# A helical minibinder against a YdeI/OmpD-like protein

The starting design is an 89-residue minibinder that lays two helices against a surface made largely of loops. Its target is a bacteriocin resistance YdeI/OmpD-like protein from the Bacteroidota/Chlorobiota group.

Target sequence: MKKIVDNQELELIYKSGNGAWTYHLVIPNTADIDGTWGSLKVSGLIDDYELKEMNLAPRKEEDKIISINQEIRNAIGKTGGDKVTVTLYLHTHDRIHKNSEIFQCFEDASVLDSFKSLHKDQQNEILNDITSKKTEAKQIEQVNHHINQLLKQNS

Starting design: SKKDEKAIAELLEILAAILQFVRNEVDDLTGDGRSAEEIVQAIRGFHRMGYDHLRDEAKEKGSAIAFEVVSALMEAEFDRVIREVREAQ

A model of the two together, with the target as the first chain:
Amino acid sequence: MKKIVDNQELELIYKSGNGAWTYHLVIPNTADIDGTWGSLKVSGLIDDYELKEMNLAPRKEEDKIISINQEIRNAIGKTGGDKVTVTLYLHTHDRIHKNSEIFQCFEDASVLDSFKSLHKDQQNEILNDITSKKTEAKQIEQVNHHINQLLKQNS
Amino acid sequence: SKKDEKAIAELLEILAAILQFVRNEVDDLTGDGRSAEEIVQAIRGFHRMGYDHLRDEAKEKGSAIAFEVVSALMEAEFDRVIREVREAQ
């Protein structure tokens, strides 16, 4: 995990109807973080309340936000306009984003030649199946699935 | 097309995530005693952001069909959620 906010005072924002979560924090220096809806998780503290695997909501080319729901607001006794002290860690799940990483997995399993002997459409389908998964764990599962299928073709 | 079928499946997963954010927001604002119109305004905010995200993903995946299919489902799901919020009053 990577610390992205270190004991920093942030304002709890209330903002209705602005294409976002009504009660939220804007997390500084996060505009460059890439992810899809539900793919970015943070843990840490807001005042003395423990945050576990909260969604860091994606905003294109803007600092990302987290929703501060009623349970959290009640627990810390604060609402929109109040200052809160925040420490956050970004969960660093290294999803496979490059085909070269997949080719290396196939090479390590001695199935790269078998993969390259497939029709181009089949090759692309396998690559898209792996790269489309939301988490590294699901991607690794599909990499292993396709390795096993390619090994069966070698026998 | 197999490319279009894969893109549809991926966009459906994104739509499911968007709808979960919407449900969480509706529950939060309902528990906070907000009016139906305040909640609907928040839902429309999610709709705009979700629509733009699905469009950009479909363009990157090269599947206009995936966008057409999944955005139509998004419209239906958002209309249903808004009706439910207004009927619950």
């Amino acid at each position: 995990m990577k610390k992205i906010v270190d004991n920093q005072e942030l304002e709890l924002i209330y903002k209705s109807g602005n294409g976002a979560w009504t009660y939220h924090l804007v997390i500084p220096n996060t505009a460059d973080i890439d992810g899809t809806w539900g793919s970015l998780k943070v843990s840490g503290l807001i005042d003395d309340y423990e945050l576990k695997e909260m969604n860091l909501a994606p905003r294109k080319e803007e600092d990302k936000i987290i929703s501060i729901n009623q349970e959290i607001r009640n627990a810390i006794g604060k609402t929109g306009g109040d200052k809160v002290t925040v420490t956050l860690y970004l969960h660093t799940h290294d999803r496979i984003h490059k085909n070269s990483e997949i080719f290396q997995c196939f090479e390590d399993a001695s199935v790269l030649d078998s993969f390259k002997s497939l029709h181009k459409d089949q090759q692309n389908e396998i690559l898209n199946d792996i790269t489309s998964k939301k988490t590294e764990a699901k991607q690794i599962e599909q990499v292993n699935h396709h390795i096993n299928q390619l090994l069966k073709q070698n026998s | 097309s197999k490319k279009d079928e894969k893109a549809i499946a991926e966009l459906l997963e994104i739509l499911a995530a968007i709808l979960q954010f919407v449900r969480n927001e509706v529950d939060d604002l309902t528990g906070d005693g907000r009016s139906a119109e305040e909640i609907v305004q928040a839902i429309r905010g999610f709709h705009r952001m979700g629509y733009d995200h699905l469009r950009d993903e479909a363009k990157e995946k090269g599947s206009a069909i995936a966008f057409e299919v999944v955005s139509a489902l998004m419209e239906a799901e958002f209309d249903r959620v808004i009706r439910e919020v207004r009927e619950a009053q």

Binder residues A17, I18 and F21 of helix 1, with F46, M49 and H53 of helix 2, gather around target W37, and F21 and F46 also meet target W21. Farther along, binder E25, D28, D32 and R34 make polar contacts with a patch that includes target Y14, T22, Y23, Q70 and R73.

Every structure here is computed, and every verdict on binding comes from a prediction rather than a measurement. Each variant is compared with its parent, the best design up to that point, and mutations always refer to the binder.

## The polar end of helix 1

Predicted binding is reduced by E25K with L29I. In the parent, E25 lies against target W21 and hydrogen-bonds to target T22, including its backbone, while L29 rests on the same threonine. A lysine side chain cannot accept hydrogen bonds as glutamate does, which may explain the loss. However, the variant has no reliable docked model, and neither mutation is tested alone.

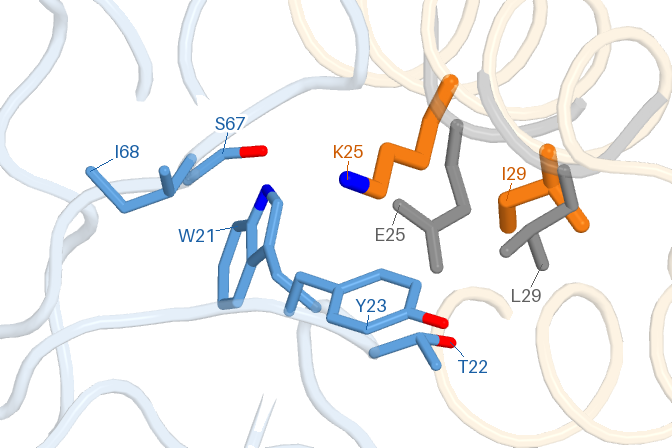
E25K and L29I laid onto the parent's pose near target W21 and T22, with old side chains gray, new ones orange and target residues blue. Here and below, any dashes link polar atoms that lie close in one sampled model; the discussion ignores those that don't recur across predictions.

D28Y makes the modelled interaction weaker. The aspartate touches target N69, hydrogen-bonds to the backbone of target Q70 and forms a salt bridge with target R73. With tyrosine, the binder's placement becomes uncertain, probably because a large neutral ring cannot stand in for a compact charge.

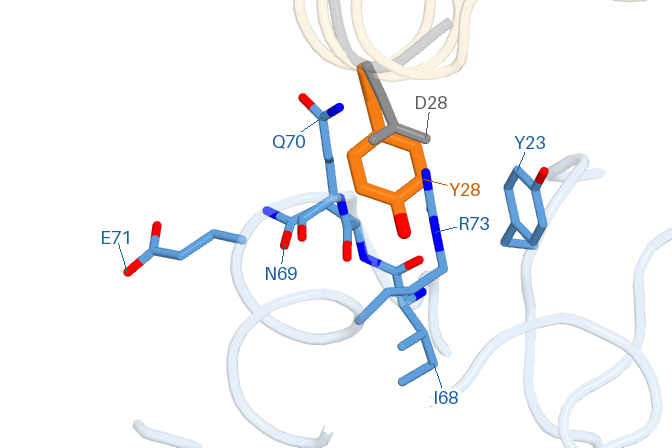
D28Y laid onto the parent's pose beside target N69, Q70 and R73.

The combination of G31H and F46I is predicted to be deleterious. The backbone of G31 hydrogen-bonds to target Q70, and F46 reaches from helix 2 to both target tryptophans. Either added bulk at the glycine or loss of the aromatic ring could be responsible, and no trustworthy pose is available to decide.

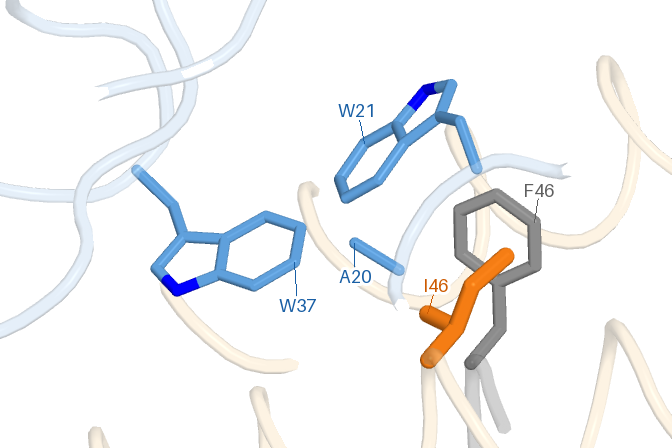
F46I with target A20, W21 and W37.

Computed binding goes down with K2S and D28E. K2, at the start of helix 1, has no stable contact with the target, so suspicion falls on position 28. Glutamate keeps the charge but adds a methylene, which may misalign it with target Q70 and R73. This remains an inference, as the variant does not dock convincingly.

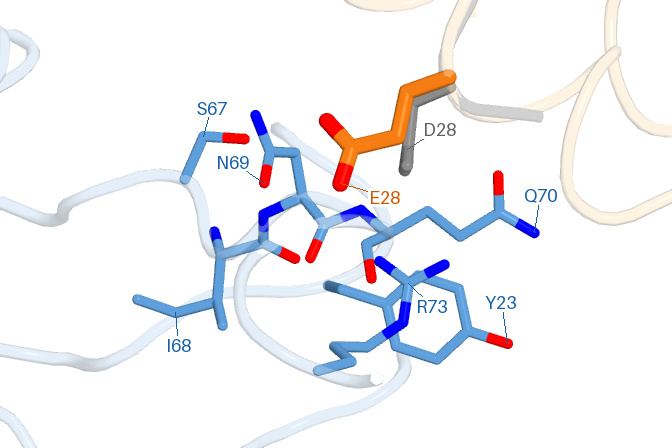
D28E superimposed on the parent's pose near target N69, Q70 and R73.

A variant carrying D32L and Q41I is inferior by the score, and its binding mode is unresolved. Leucine can supply neither D32's hydrogen bond to target Y23 nor its salt bridge with target R73. Q41, in helix 2, only grazes target S16 and G17, making the lost acid the likelier cause.

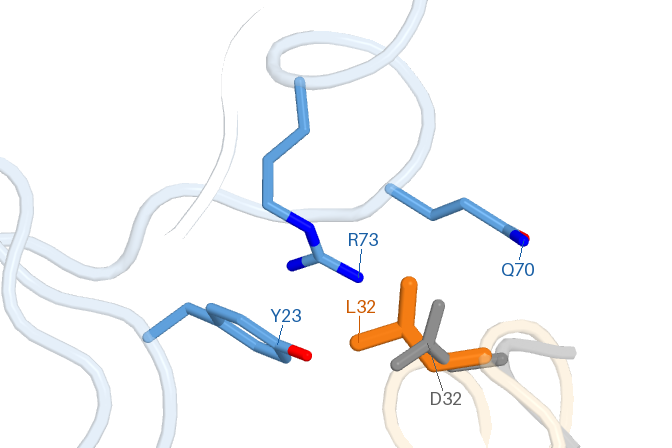
D32L overlaid on the parent's pose with target Y23, Q70 and R73.

When D28E is paired with H53Y, predicted binding is reduced and no dependable pose emerges. The parent's H53 sits against target T36 and W37, where tyrosine would need more room. Both variants containing D28E lose ground, which suggests that the length of this acid matters, although neither isolates it.

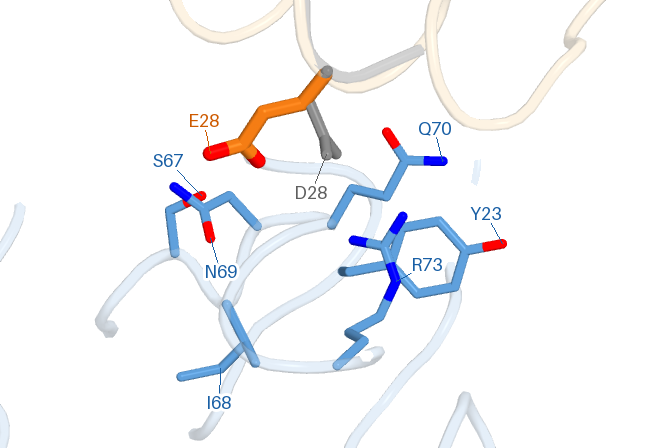
D28E placed in the parent's pose among target Y23, N69, Q70 and R73.

## The helical face around target T36 and W37

E10M is predicted to be deleterious. It removes a charge early in helix 1, but E10 makes no lasting contact with the target, and the variant cannot be placed with confidence. The contacts do not explain this result.

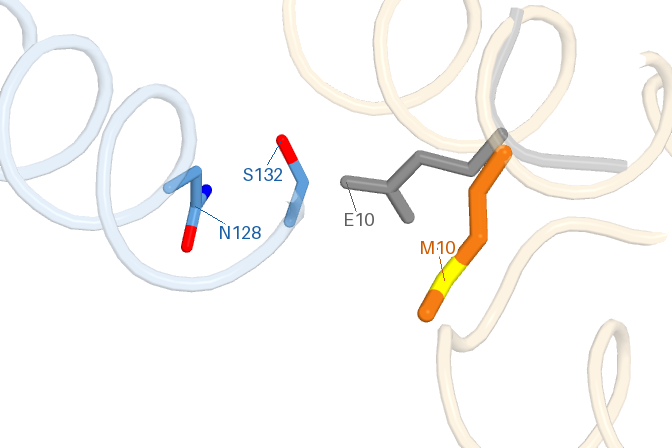
E10M laid onto the parent's pose, with target N128 and S132.

With I18V, the modelled interaction gets weaker. I18 presses against target W37, and valine is one carbon shorter. The variant's pose is uncertain, but a plausible reading is that the indole ring needs the full reach of isoleucine.

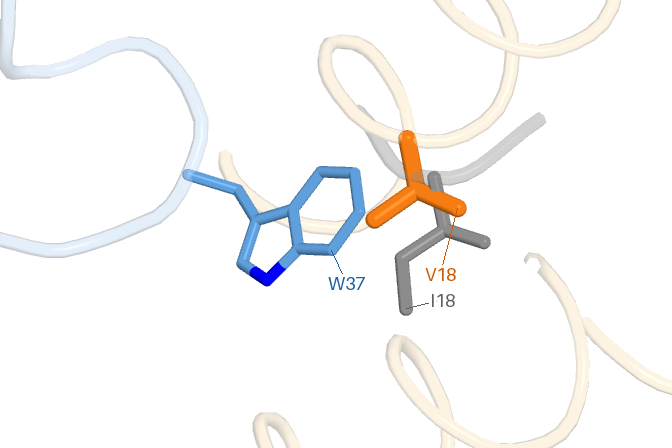
I18V beside target W37.

Together, D52E and E57Y in helix 2 improve predicted binding, and this variant becomes the parent. Position 52 has no persistent target contact with either acid. E57 only brushes target T36, whereas Y57 packs against it. The ring's broader surface is the likelier source of the gain, though the two mutations are not separated.

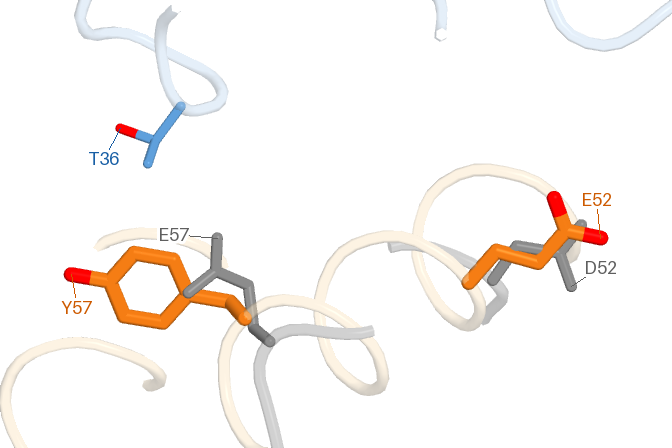
E57Y and D52E, with target T36.

Computed binding goes up with F21D, which is carried forward. In the parent, F21 contacts target W21, W37, N55 and A57, and its backbone hydrogen-bonds to W21. Aspartate gives up that bond and most of the packing, but still touches W21 and now hydrogen-bonds to W37 and N55. Tryptophan and asparagine both carry NH donors, so a small acceptor may suit this site despite its aromatic surroundings.

Elsewhere, binder H53 gains packing with target T36 and a hydrogen bond to the target W37 backbone. Binder I14 and D32 lose their packing with target W37 and Y23, respectively.

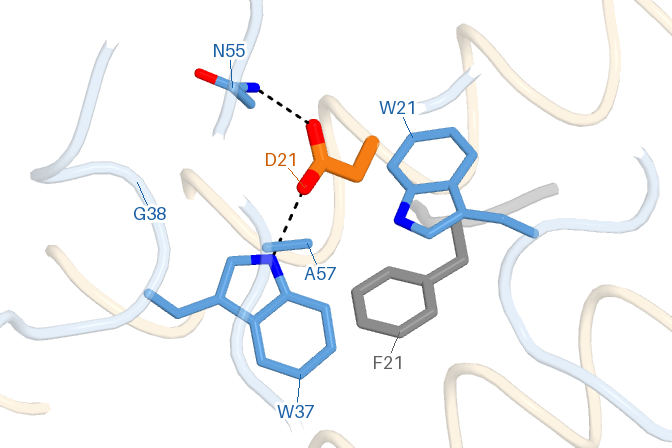
F21D among target W21, W37, N55 and A57.

## Helix 2 and the target loop around G19

E38R sharply reduces predicted binding and leaves no credible docked arrangement. E38 has no consistent target contact, so the contacts offer no explanation. Reversing its charge might disturb the binder's own helix or its longer-range attraction to the target.

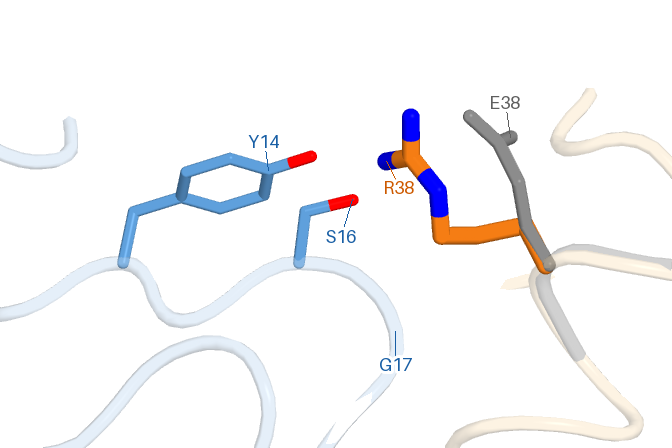
E38R overlaid on the parent's pose near target Y14, S16 and G17.

G45E is predicted to be beneficial and joins the parent. Glycine only skims target N18 and G19, while glutamate reaches far enough to lie against G19. Binder M49 also gains contact with target W21, and binder D32 trades its hydrogen bond to target Y23 for one to Q70. No new salt bridge appears, so the gain may reflect added packing or a helix steadied by replacing glycine.

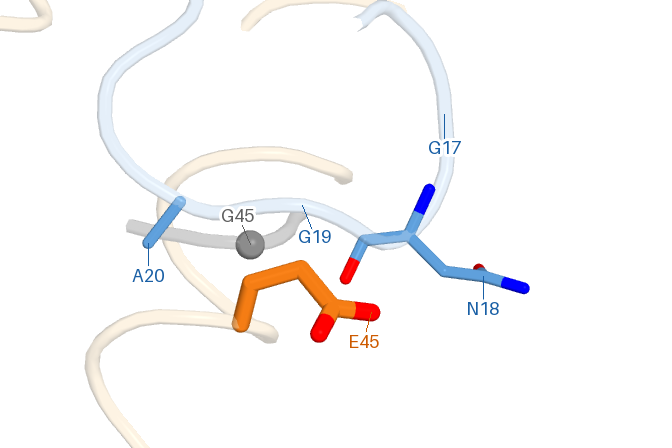
G45E beside target G17, N18, G19 and A20.

## The aromatic patch and its borders

The modelled interaction gets weaker with R34F and F46I. R34, in the loop between the helices, packs against target Y14 and hydrogen-bonds to it, whereas phenylalanine meets target Y23 instead. Isoleucine at 46 keeps both target tryptophans but loses target A20. Either loss could matter: F46I appears in two unfavorable variants, but never alone.

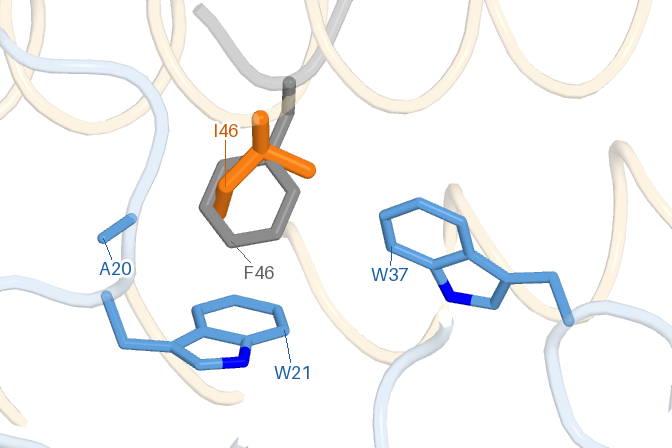
F46I shown against target A20, W21 and W37.

A17W is inferior to the parent by the score. Alanine at this helix 1 position touches only target W37, while tryptophan also reaches target G38 and K41. The wider contact does not account for the decline, though the large ring may sit awkwardly where a methyl group fits easily.

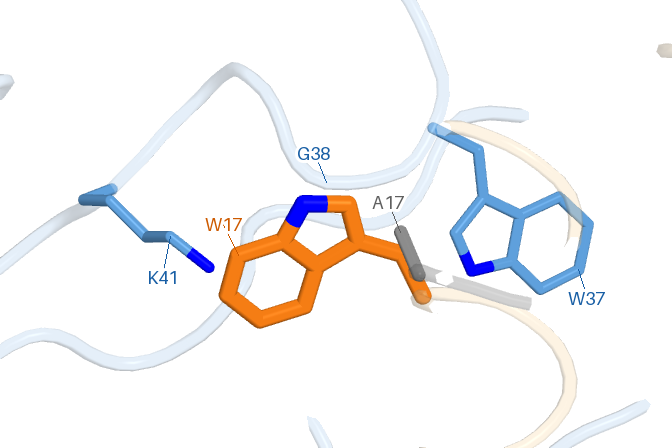
A17W with target W37, G38 and K41.

Predicted binding is essentially unchanged by G31Q, so the parent keeps its glycine. The backbone hydrogen bond from position 31 to target Q70 gives way to a glancing contact, and binder D32 switches its hydrogen bond from target Q70 back to Y23. This edge seems able to accommodate more than one arrangement.

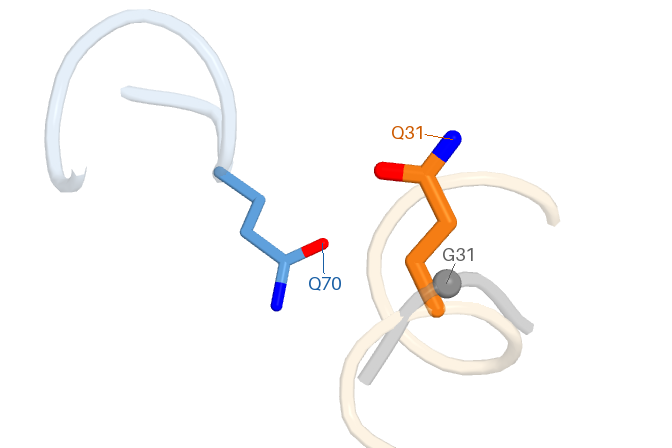
G31Q next to target Q70.

## The interface as a whole

The best design carries F21D, G45E, D52E and E57Y. Its predicted binding is greatly improved over the start, and its interface is modelled with confidence.

Final design: SKKDEKAIAELLEILAAILQDVRNEVDDLTGDGRSAEEIVQAIREFHRMGYEHLRDYAKEKGSAIAFEVVSALMEAEFDRVIREVREAQ

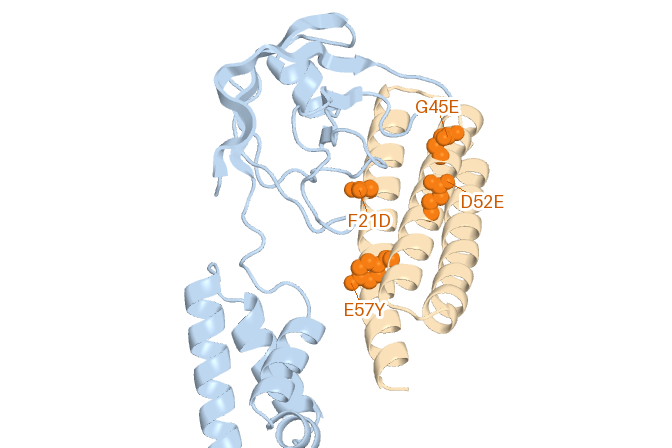
The final complex, with the target pale blue, the binder pale orange and the side chains that differ from the start as orange spheres.

The predictions favor a binder that surrounds target W21 and W37 with both packing and hydrogen bonds. The packing comes from a small A17, a full-length I18, and F46, M49 and H53, while position 21 does better with aspartate than with phenylalanine. At the margins, the favored designs have side chains long enough to reach the target's loops: E45 at target G19 and, probably, Y57 at target T36.

On the polar side, the predictions favor keeping binder E25 against target T22, binder D28 and D32 against target R73, and binder R34 against target Y14. Of these, only position 28 is tested alone, and it appears to need a short acid. Position 31 accepts glycine or glutamine. The changes to avoid are a bulky ring at 17 or 28, a shorter side chain at 18, methionine at 10 and especially arginine at 38, even though the original glutamates at those last two positions make no steady contact with the target.